User: What surface does this nanobody cover on its target, an invasion associated locus B family protein from Pseudomonadota?

Target sequence: MTMDIKKRTISIARNALPVLALAIGLNAATSAAQEVSLPGGANSLQEVHGDWVVTCAISGEGAQAAKSCSMSQEQQDGNSRQRIIAVEIQPSPEGDRATLVLPFGLSLAAGAKLQIDDGAPGQALSFRTCLPGGCIISTTFDEEMREALRSGAELKVHATADGGRETVFAISLRGFGGALNRTAELAG

Starting nanobody: QVQLQESGGGLVQAGGSLRLSCAASGQTFTIKSMGWFRQAPGKEREFVALIFLGDGDAYYADSVQGRFTISRDNAETTVYLQMNSLKPEDTAVYYCAASSSAIAILMRDYQYWGQGTQVTVSS

Structure prediction before any mutation:
Amino acid sequence: MTMDIKKRTISIARNALPVLALAIGLNAATSAAQEVSLPGGANSLQEVHGDWVVTCAISGEGAQAAKSCSMSQEQQDGNSRQRIIAVEIQPSPEGDRATLVLPFGLSLAAGAKLQIDDGAPGQALSFRTCLPGGCIISTTFDEEMREALRSGAELKVHATADGGRETVFAISLRGFGGALNRTAELAG
Amino acid sequence: QVQLQESGGGLVQAGGSLRLSCAASGQTFTIKSMGWFRQAPGKEREFVALIFLGDGDAYYADSVQGRFTISRDNAETTVYLQMNSLKPEDTAVYYCAASSSAIAILMRDYQYWGQGTQVTVSS
């Protein structure tokens, strides 16, 4: 008699099923969110977006590793290469932290006002201090300011020269929106 | 090329003190400014203190003014951060940074960064 009625196949199929399900569950729990990284596994990144530069770097190892991203623009005198003005921005959901570096020779008491294109200038911002590299303003851009910057062509910084004359520094917004999006995306 | 190595971090109770060190090695004669930054988990990296190596002038974030002191060893490209009256809010990884610019202010002005040292202040 050649017909084997032993239900060998049924027994084998049932035993394999529980082991497979358990292994899948364990693998799905582990991976994803452990590492601070940049595209391609790089430890640093610099990207140009119009007139803005996006910069990220990873510092530290293991549990101390941290990623820091910002976007910046610097203008230098064409002959001396000395900095005229710089802006560095760290975007976040709570607001965009901005640091402006302005040249010496300004009335610190008058502060500076920000204007986008031909819009109304904002309230005067106070200088925090002056260092050997320039005079510093720290501020936070709210959502309304962020959207105005995305759609504008120029951010004008109105300061007062020592002696009373108005001085205007123009910061290009070419590429600002792309840089802002990319910086926020890279920061995570 | 310049390498930076921090040391001196650890666990301390509120009101306590720690002293951080940062030793620079490599082409250290190119370094004009050094500073300390810190970053708590999920927070932005923030400025703590800087020193210009030429004249030794030091500048501080408002949150640490009067409690922290940055200093330098003139014979070596080494800076120190003396941290007194520590608060739980000072808990962070502290990074040493160095710049070839004698006018460094922004994070983009610092070309070299250390690996970080953890400071934990318990309440």
């Amino acid at each position: 008699m050649t017909m084997d009625i032993k239900k060998r196949t049924i027994s084998i199929a049932r035993n394999a099923l529980p082991v497979l399900a358990l292994a899948i569950g364990l693998n799905a729990a582990t991976s994803a969110a452990q590492e601070v990284s940049l595209p391609g596994g790089a430890n640093s990144l610099q990207e140009v977006h119009g007139d803005w530069v996006v910069t990220c770097a990873i510092s530290g190892e293991g549990a101390q590793a941290a990623k820091s991203c910002s976007m910046s623009q610097e203008q230098q005198d064409g002959n001396s290469r000395q900095r005229i003005i710089a802006v560095e921005i760290q975007p976040s959901p709570e607001g965009d932290r901005a640091t402006l570096v302005l040249p010496f020779g300004l009335s610190l008491a008058a502060g500076a006002k920000l204007q986008i294109d031909d819009g109304a200038p904002g309230q005067a911002l106070s200088f925090r201090t002056c260092l050997p590299g320039g005079c510093i303003i720290s501020t936070t851009f709210d959502e309304e300011m962020r959207e105005a910057l995305r759609s504008g062509a120029e951010l004008k910084v109105h300061a007062t020269a020592d002696g009373g004359r108005e001085t205007v520094f123009a910061i290009s917004l070419r590429g600002f929106g792309g840089a802002l999006n990319r910086t926020a995306e890279l920061a995570g | 090329q310049v390498q930076l190595q921090e040391s001196g971090g650890g666990l301390v109770q509120a009101g306590g003190s720690l002293r951080l060190s940062c030793a620079a090695s490599g082409q250290t004669f190119t370094i004009k400014s050094m500073g300390w930054f810190r970053q708590a988990p999920g927070k932005e990296r923030e400025f703590v203190a800087l020193i210009f190596l030429g004249d030794g002038d030091a500048y501080y974030a408002d949150s640490v003014q009067g409690r922290f002191t940055i200093s330098r060893d003139n014979a070596e490209t080494t800076v120190y951060l003396q941290m007194n009256s520590l608060k739980p809010e000072d808990t962070a990884v502290y990074y040493c940074a160095a710049s070839s610019s004698a006018i460094a202010i922004l994070m983009r002005d610092y070309q070299y960064w250390g690996q970080g040292t953890q400071v934990t202040v318990s309440s």

Model: It covers several strands and their adjoining loops. CDR3 lies on a hydrophobic patch formed by target V101, L131 and I136, while CDR2 meets target L131 and P132. Charged target residues, including R83, E88, R97 and R128, surround the patch, and the nanobody's framework extends the contact toward target S59 and Q64. Numbering is sequential along each chain and follows no antibody scheme. Every structure and binding outcome here comes from computation, not from experiment.

User: Is I103H expected to increase the binder's affinity for the target?

Model: Yes, an increase is expected. In CDR3, I103 rests against the target loop at P132 and G133. Histidine keeps both contacts and adds a hydrogen bond to the backbone of P132. A polar side chain may suit this exposed loop better than a purely hydrocarbon one. This variant becomes the baseline.

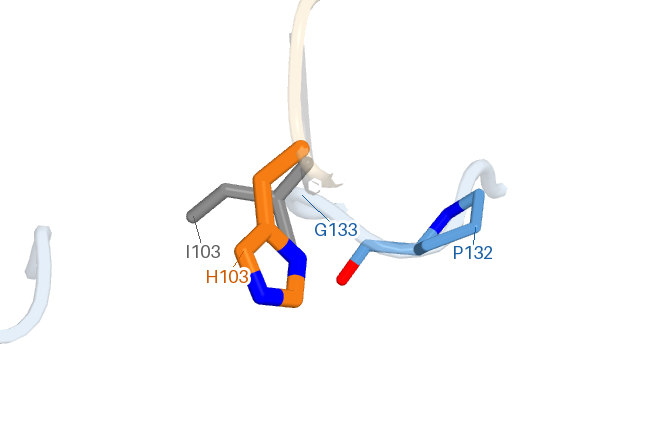
I103H beside target P132 and G133, with the old side chain in gray, the new one in orange and target residues in blue. In every panel, a dashed line is a polar contact in that particular model; the text follows the consensus of the predictions, so the two can differ.

User: Would M107H together with D109Y tighten or loosen the grip?

Model: Loosen it greatly, according to the prediction. In the baseline's CDR3, the M107 backbone hydrogen-bonds to target E88, the residue lies against target Q90, and D109 forms a salt bridge with target R83. The variant has no reliable placement on the target, so its contacts are unknown. Losing the charge pair is a plausible cause, but this variant cannot separate the two edits. Neither is kept.

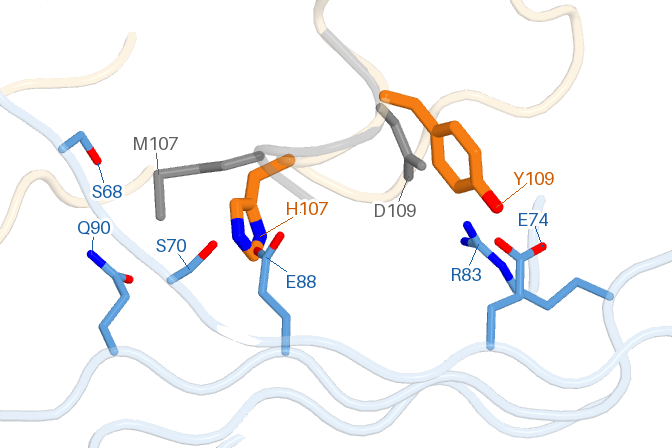
M107H and D109Y laid onto the earlier design's pose, near target E74, R83, E88 and Q90.

User: Does D109W alone reduce how well the binder holds on?

Model: Yes, the predicted hold is much reduced. Tryptophan replaces the small, acidic partner of target R83 with a large neutral ring, and the binding arrangement becomes uncertain. Either the missing charge or the added bulk could be responsible. The baseline keeps D109.

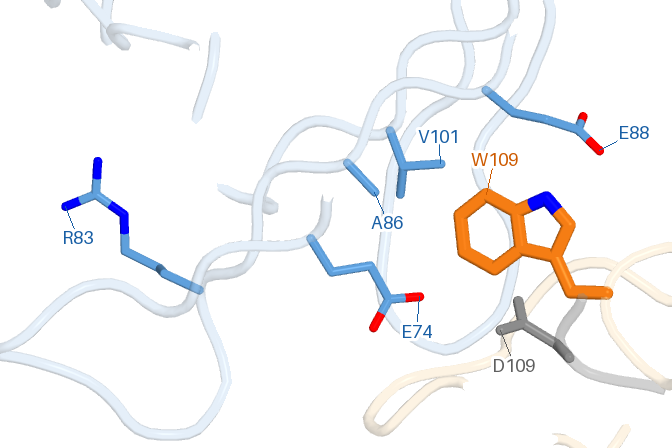
D109W with target E74, R83, A86, E88 and V101.

User: Does M107K strengthen or weaken the complex?

Model: It weakens the modelled complex. Lysine keeps the backbone hydrogen bond to target E88, lies against target E88 and Q90, and adds hydrogen bonds to target S68 and Q90. Binder E44 also gains one to S68. However, binder R45 and Y60 lose their backbone hydrogen bonds to target Q90 and R128, respectively. Those losses elsewhere may outweigh the local gains, and M107 stays.

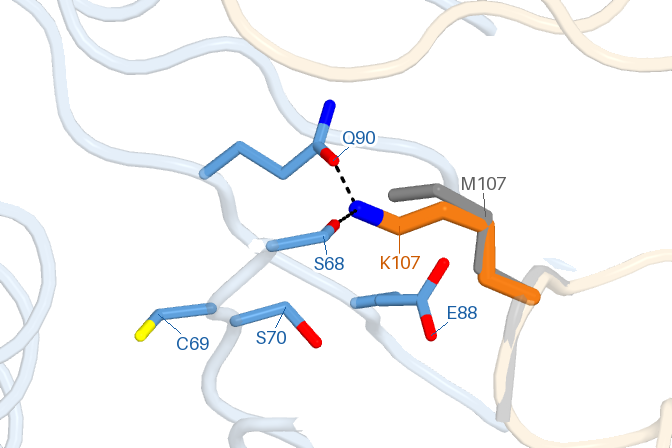
M107K with target S68, E88 and Q90.

User: Is D109N expected to raise the affinity?

Model: No, a large decrease is expected, and the variant cannot be positioned with confidence. Asparagine is nearly the size of aspartate and can still form hydrogen bonds, but it cannot make a salt bridge with target R83. That points to charge, more than bulk, as the issue at this position. The edit is dropped.

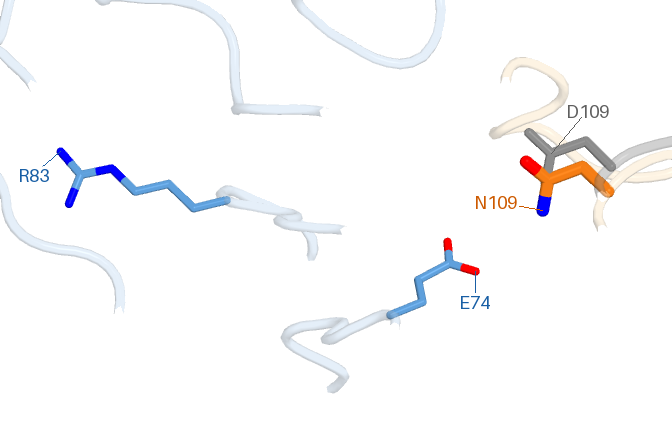
D109N with target E74 and R83.

User: Would L106Y make the grip tighter or looser?

Model: Much looser, in the prediction. L106 in CDR3 nestles against target E88, T99 and V101 on the face of the strands. With tyrosine, no dependable arrangement emerges. A longer, rigid ring with a polar tip may not fit the space that leucine fills, and the baseline retains L106.

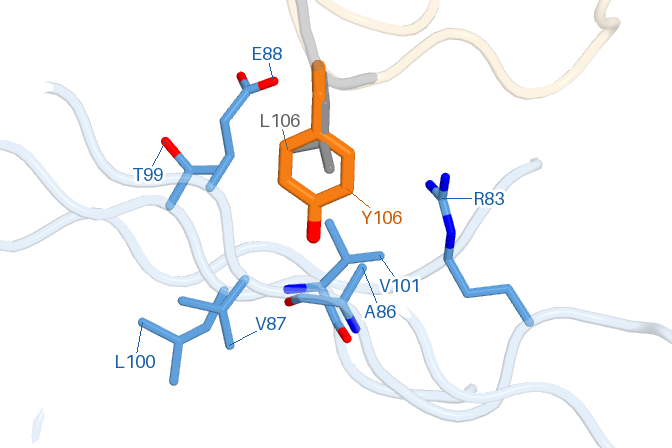
L106Y laid onto the earlier design's pose, among target A86, E88, T99 and V101.

User: Does A104Y lessen the binder's hold?

Model: Yes, the computed hold falls sharply. A104 in CDR3 only grazes target L131, whereas tyrosine presses against target L131, P132 and G133 and hydrogen-bonds to the G133 backbone. Binder H103 also gains contact with target R83. But the framework loses the hydrogen bond from Q39 to the target K67 backbone, the packing of R45 against target S68, and the backbone hydrogen bond from Y60 to target R128. The ring may win its local contacts by shifting the rest of the nanobody. A104 stays.

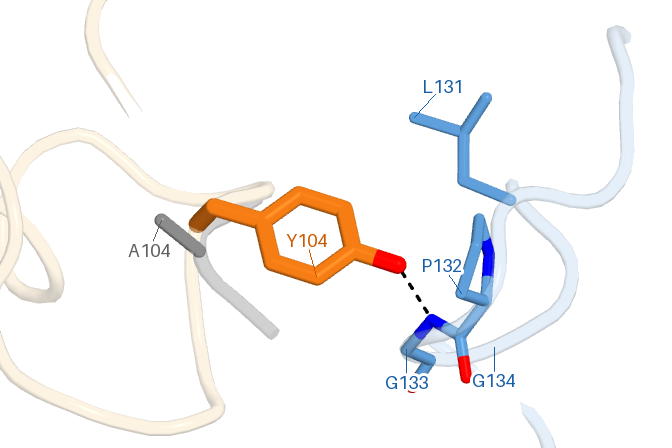
A104Y with target L131, P132, G133 and G134.

User: Is the complex stronger or weaker with L50F?

Model: It is predicted to be weaker. L50 in CDR2 makes only marginal contact with target L131, while phenylalanine reaches target P132. The variant also puts binder D109 close to target E74, another negative charge. That repulsion may cost more than the new packing provides, and the edit is not carried forward.

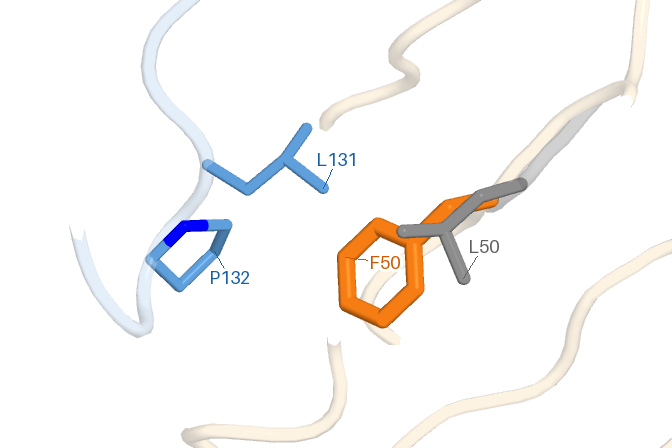
L50F with target L131 and P132.

User: Are A102N and L106W together expected to increase the affinity?

Model: No, a large decrease is expected. In the baseline's CDR3, A102 just brushes target P132, while L106 sits against target E88, T99 and V101. The variant's placement is too uncertain to read new contacts from it. The L106Y result makes crowding by tryptophan a reasonable suspicion, although A102N may contribute. Both edits are dropped.

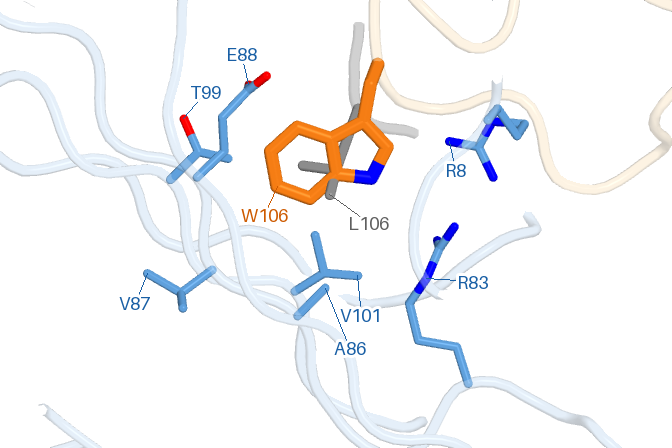
L106W with target R83, A86, E88, T99 and V101.

User: Would D109V tighten or loosen the grip?

Model: It is predicted to loosen it greatly, leaving no trustworthy pose. Valine is compact but has no charge to offer target R83. Large, polar and small hydrophobic replacements all fare poorly here, which supports the inference that the salt bridge matters. D109 remains.

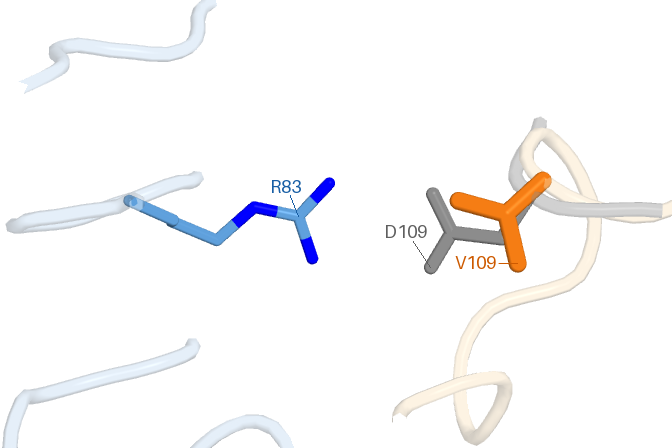
D109V laid onto the earlier design's pose, beside target R83.

User: Does Y59I reduce the hold on the target?

Model: Yes, the modelled hold is far weaker. Binder Y59, in CDR2, leans on target L131 in the baseline, and with isoleucine the nanobody has no well-defined position. Hydrophobic character alone seems insufficient here. Isoleucine's branched shape or its lack of a polar group could be the problem. The baseline is unchanged.

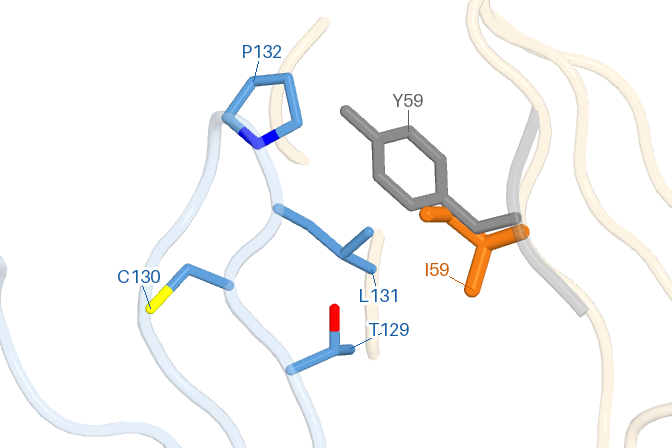
Y59I with target T129, C130, L131 and P132.

User: Do Y59S and H103D together strengthen or weaken the complex?

Model: They strengthen it, by prediction. Binder S59 keeps contact with target L131 and adds a hydrogen bond to target R128. Binder D103 still touches target G133, but gives up histidine's packing and hydrogen bond with target P132, so that bond appears dispensable in this setting. Elsewhere, binder E44 gains a backbone hydrogen bond to target R97, and binder L50 settles against target L131. Neither edit can take the credit alone, and both enter the baseline.

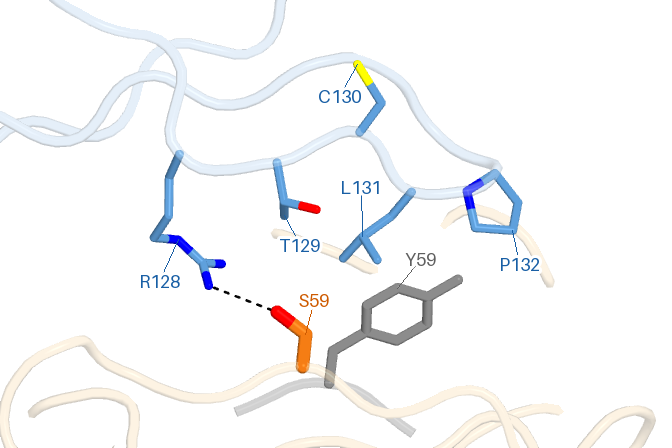
Y59S with target R128, T129, L131 and P132.

User: Is S59D in the binder expected to increase the affinity?

Model: Yes, an increase is expected. Serine's hydrogen bond to target R128 gives way to a salt bridge, and aspartate lies against target R128, T129 and L131. Binder D103 gains a backbone hydrogen bond to target R83, while binder E44 loses its own to target R97. Pairing with the arginine probably explains the gain, and fits the poor showing of nonpolar isoleucine here. D59 joins the baseline.

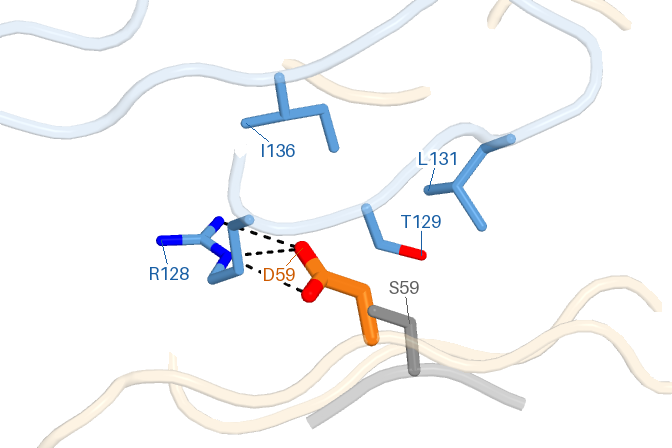
S59D with target R128, T129, L131 and I136.

User: Would F52V tighten or loosen the grip?

Model: Tighten it, in the model. F52 in CDR2 contacts target L131 and P132, whereas valine touches only P132. Binder E44 regains its backbone hydrogen bond to target R97, and binder D103 loses its own to target R83. These contacts do not clearly explain the gain, though a smaller side chain might let the surfaces settle together more easily. V52 is carried forward.

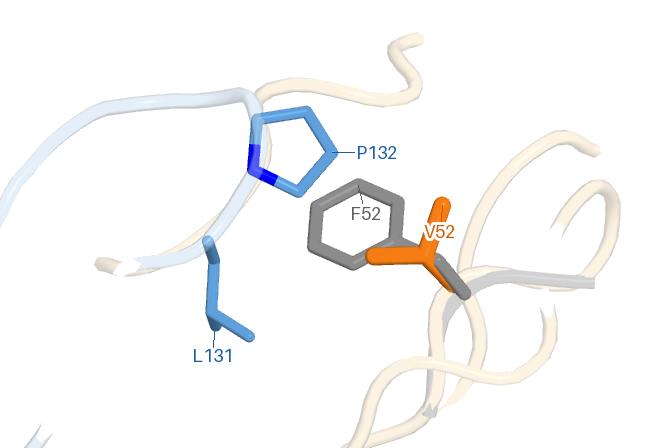
F52V with target L131 and P132.

User: Does L106R reduce how well the binder holds on?

Model: Yes, the predicted hold is greatly reduced, and the variant lacks a credible pose. Although leucine contacts the acidic target E88, it also covers target T99 and V101. A long, charged side chain probably suits that space poorly, as the large rings seem to. L106 stays.

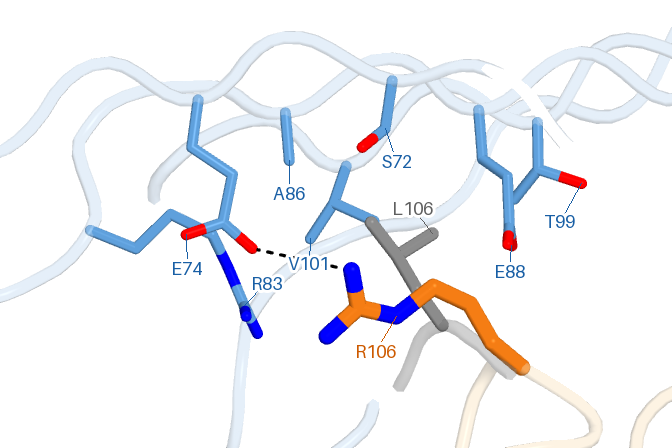
L106R with target E74, R83, E88, T99 and V101.

User: Does A58R strengthen or weaken the complex?

Model: Likely neither, as the prediction is about the same. Alanine and arginine alike scarcely reach target L131 from this CDR2 position. Binder D57 and D59 gain packing against target P132 and L131, respectively, without a clear benefit. The baseline keeps A58.

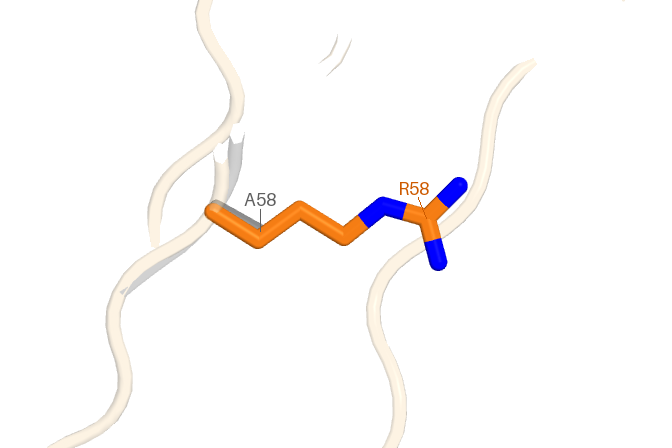
A58R, with no target residue close enough to be drawn.

User: Which design comes out best overall?

Model: The one carrying F52V, Y59D and I103D relative to the start. It is predicted to bind far better than the starting nanobody, and its interface is modelled with confidence.

Final sequence: QVQLQESGGGLVQAGGSLRLSCAASGQTFTIKSMGWFRQAPGKEREFVALIVLGDGDADYADSVQGRFTISRDNAETTVYLQMNSLKPEDTAVYYCAASSSADAILMRDYQYWGQGTQVTVSS

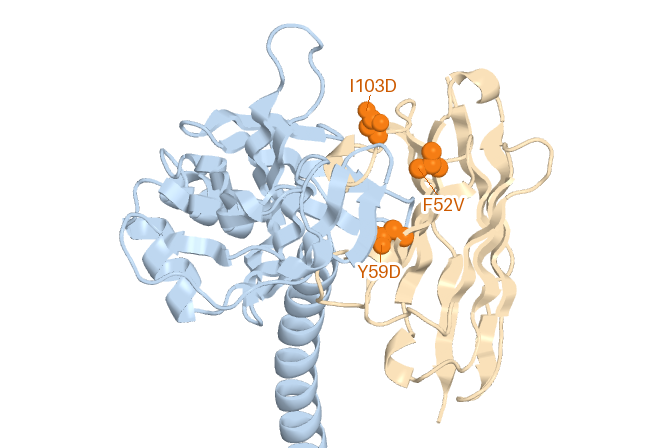
The whole final complex, with the target in pale blue, the binder in pale orange and the side chains changed by F52V, Y59D and I103D as orange spheres.

User: What does this target want from a binder?

Model: The predictions favor a hydrophobic center with acidic partners for the nearby arginines. Binder I105 covers target V101, L131 and I136, and leucine is the preferred fit among the residues tried at binder position 106. Binder D109 pairs with target R83, and binder D59 with target R128. The backbones of binder M107 and R108 hydrogen-bond to target E88, while framework Q39, E44, R45, Y60 and Y95 add hydrogen bonds farther out. Beside the target's P132 loop, the predictions favor valine over phenylalanine at binder position 52 and a polar residue at 103, though aspartate's own contribution there is not isolated.

In the binder, they disfavor removing the charge at 109, aromatic rings or arginine at 106, isoleucine at 59, lysine at 107, and added aromatic bulk at 50 or 104. New local contacts can accompany weaker predicted binding when framework contacts are lost, so each edit needs judging across the whole interface.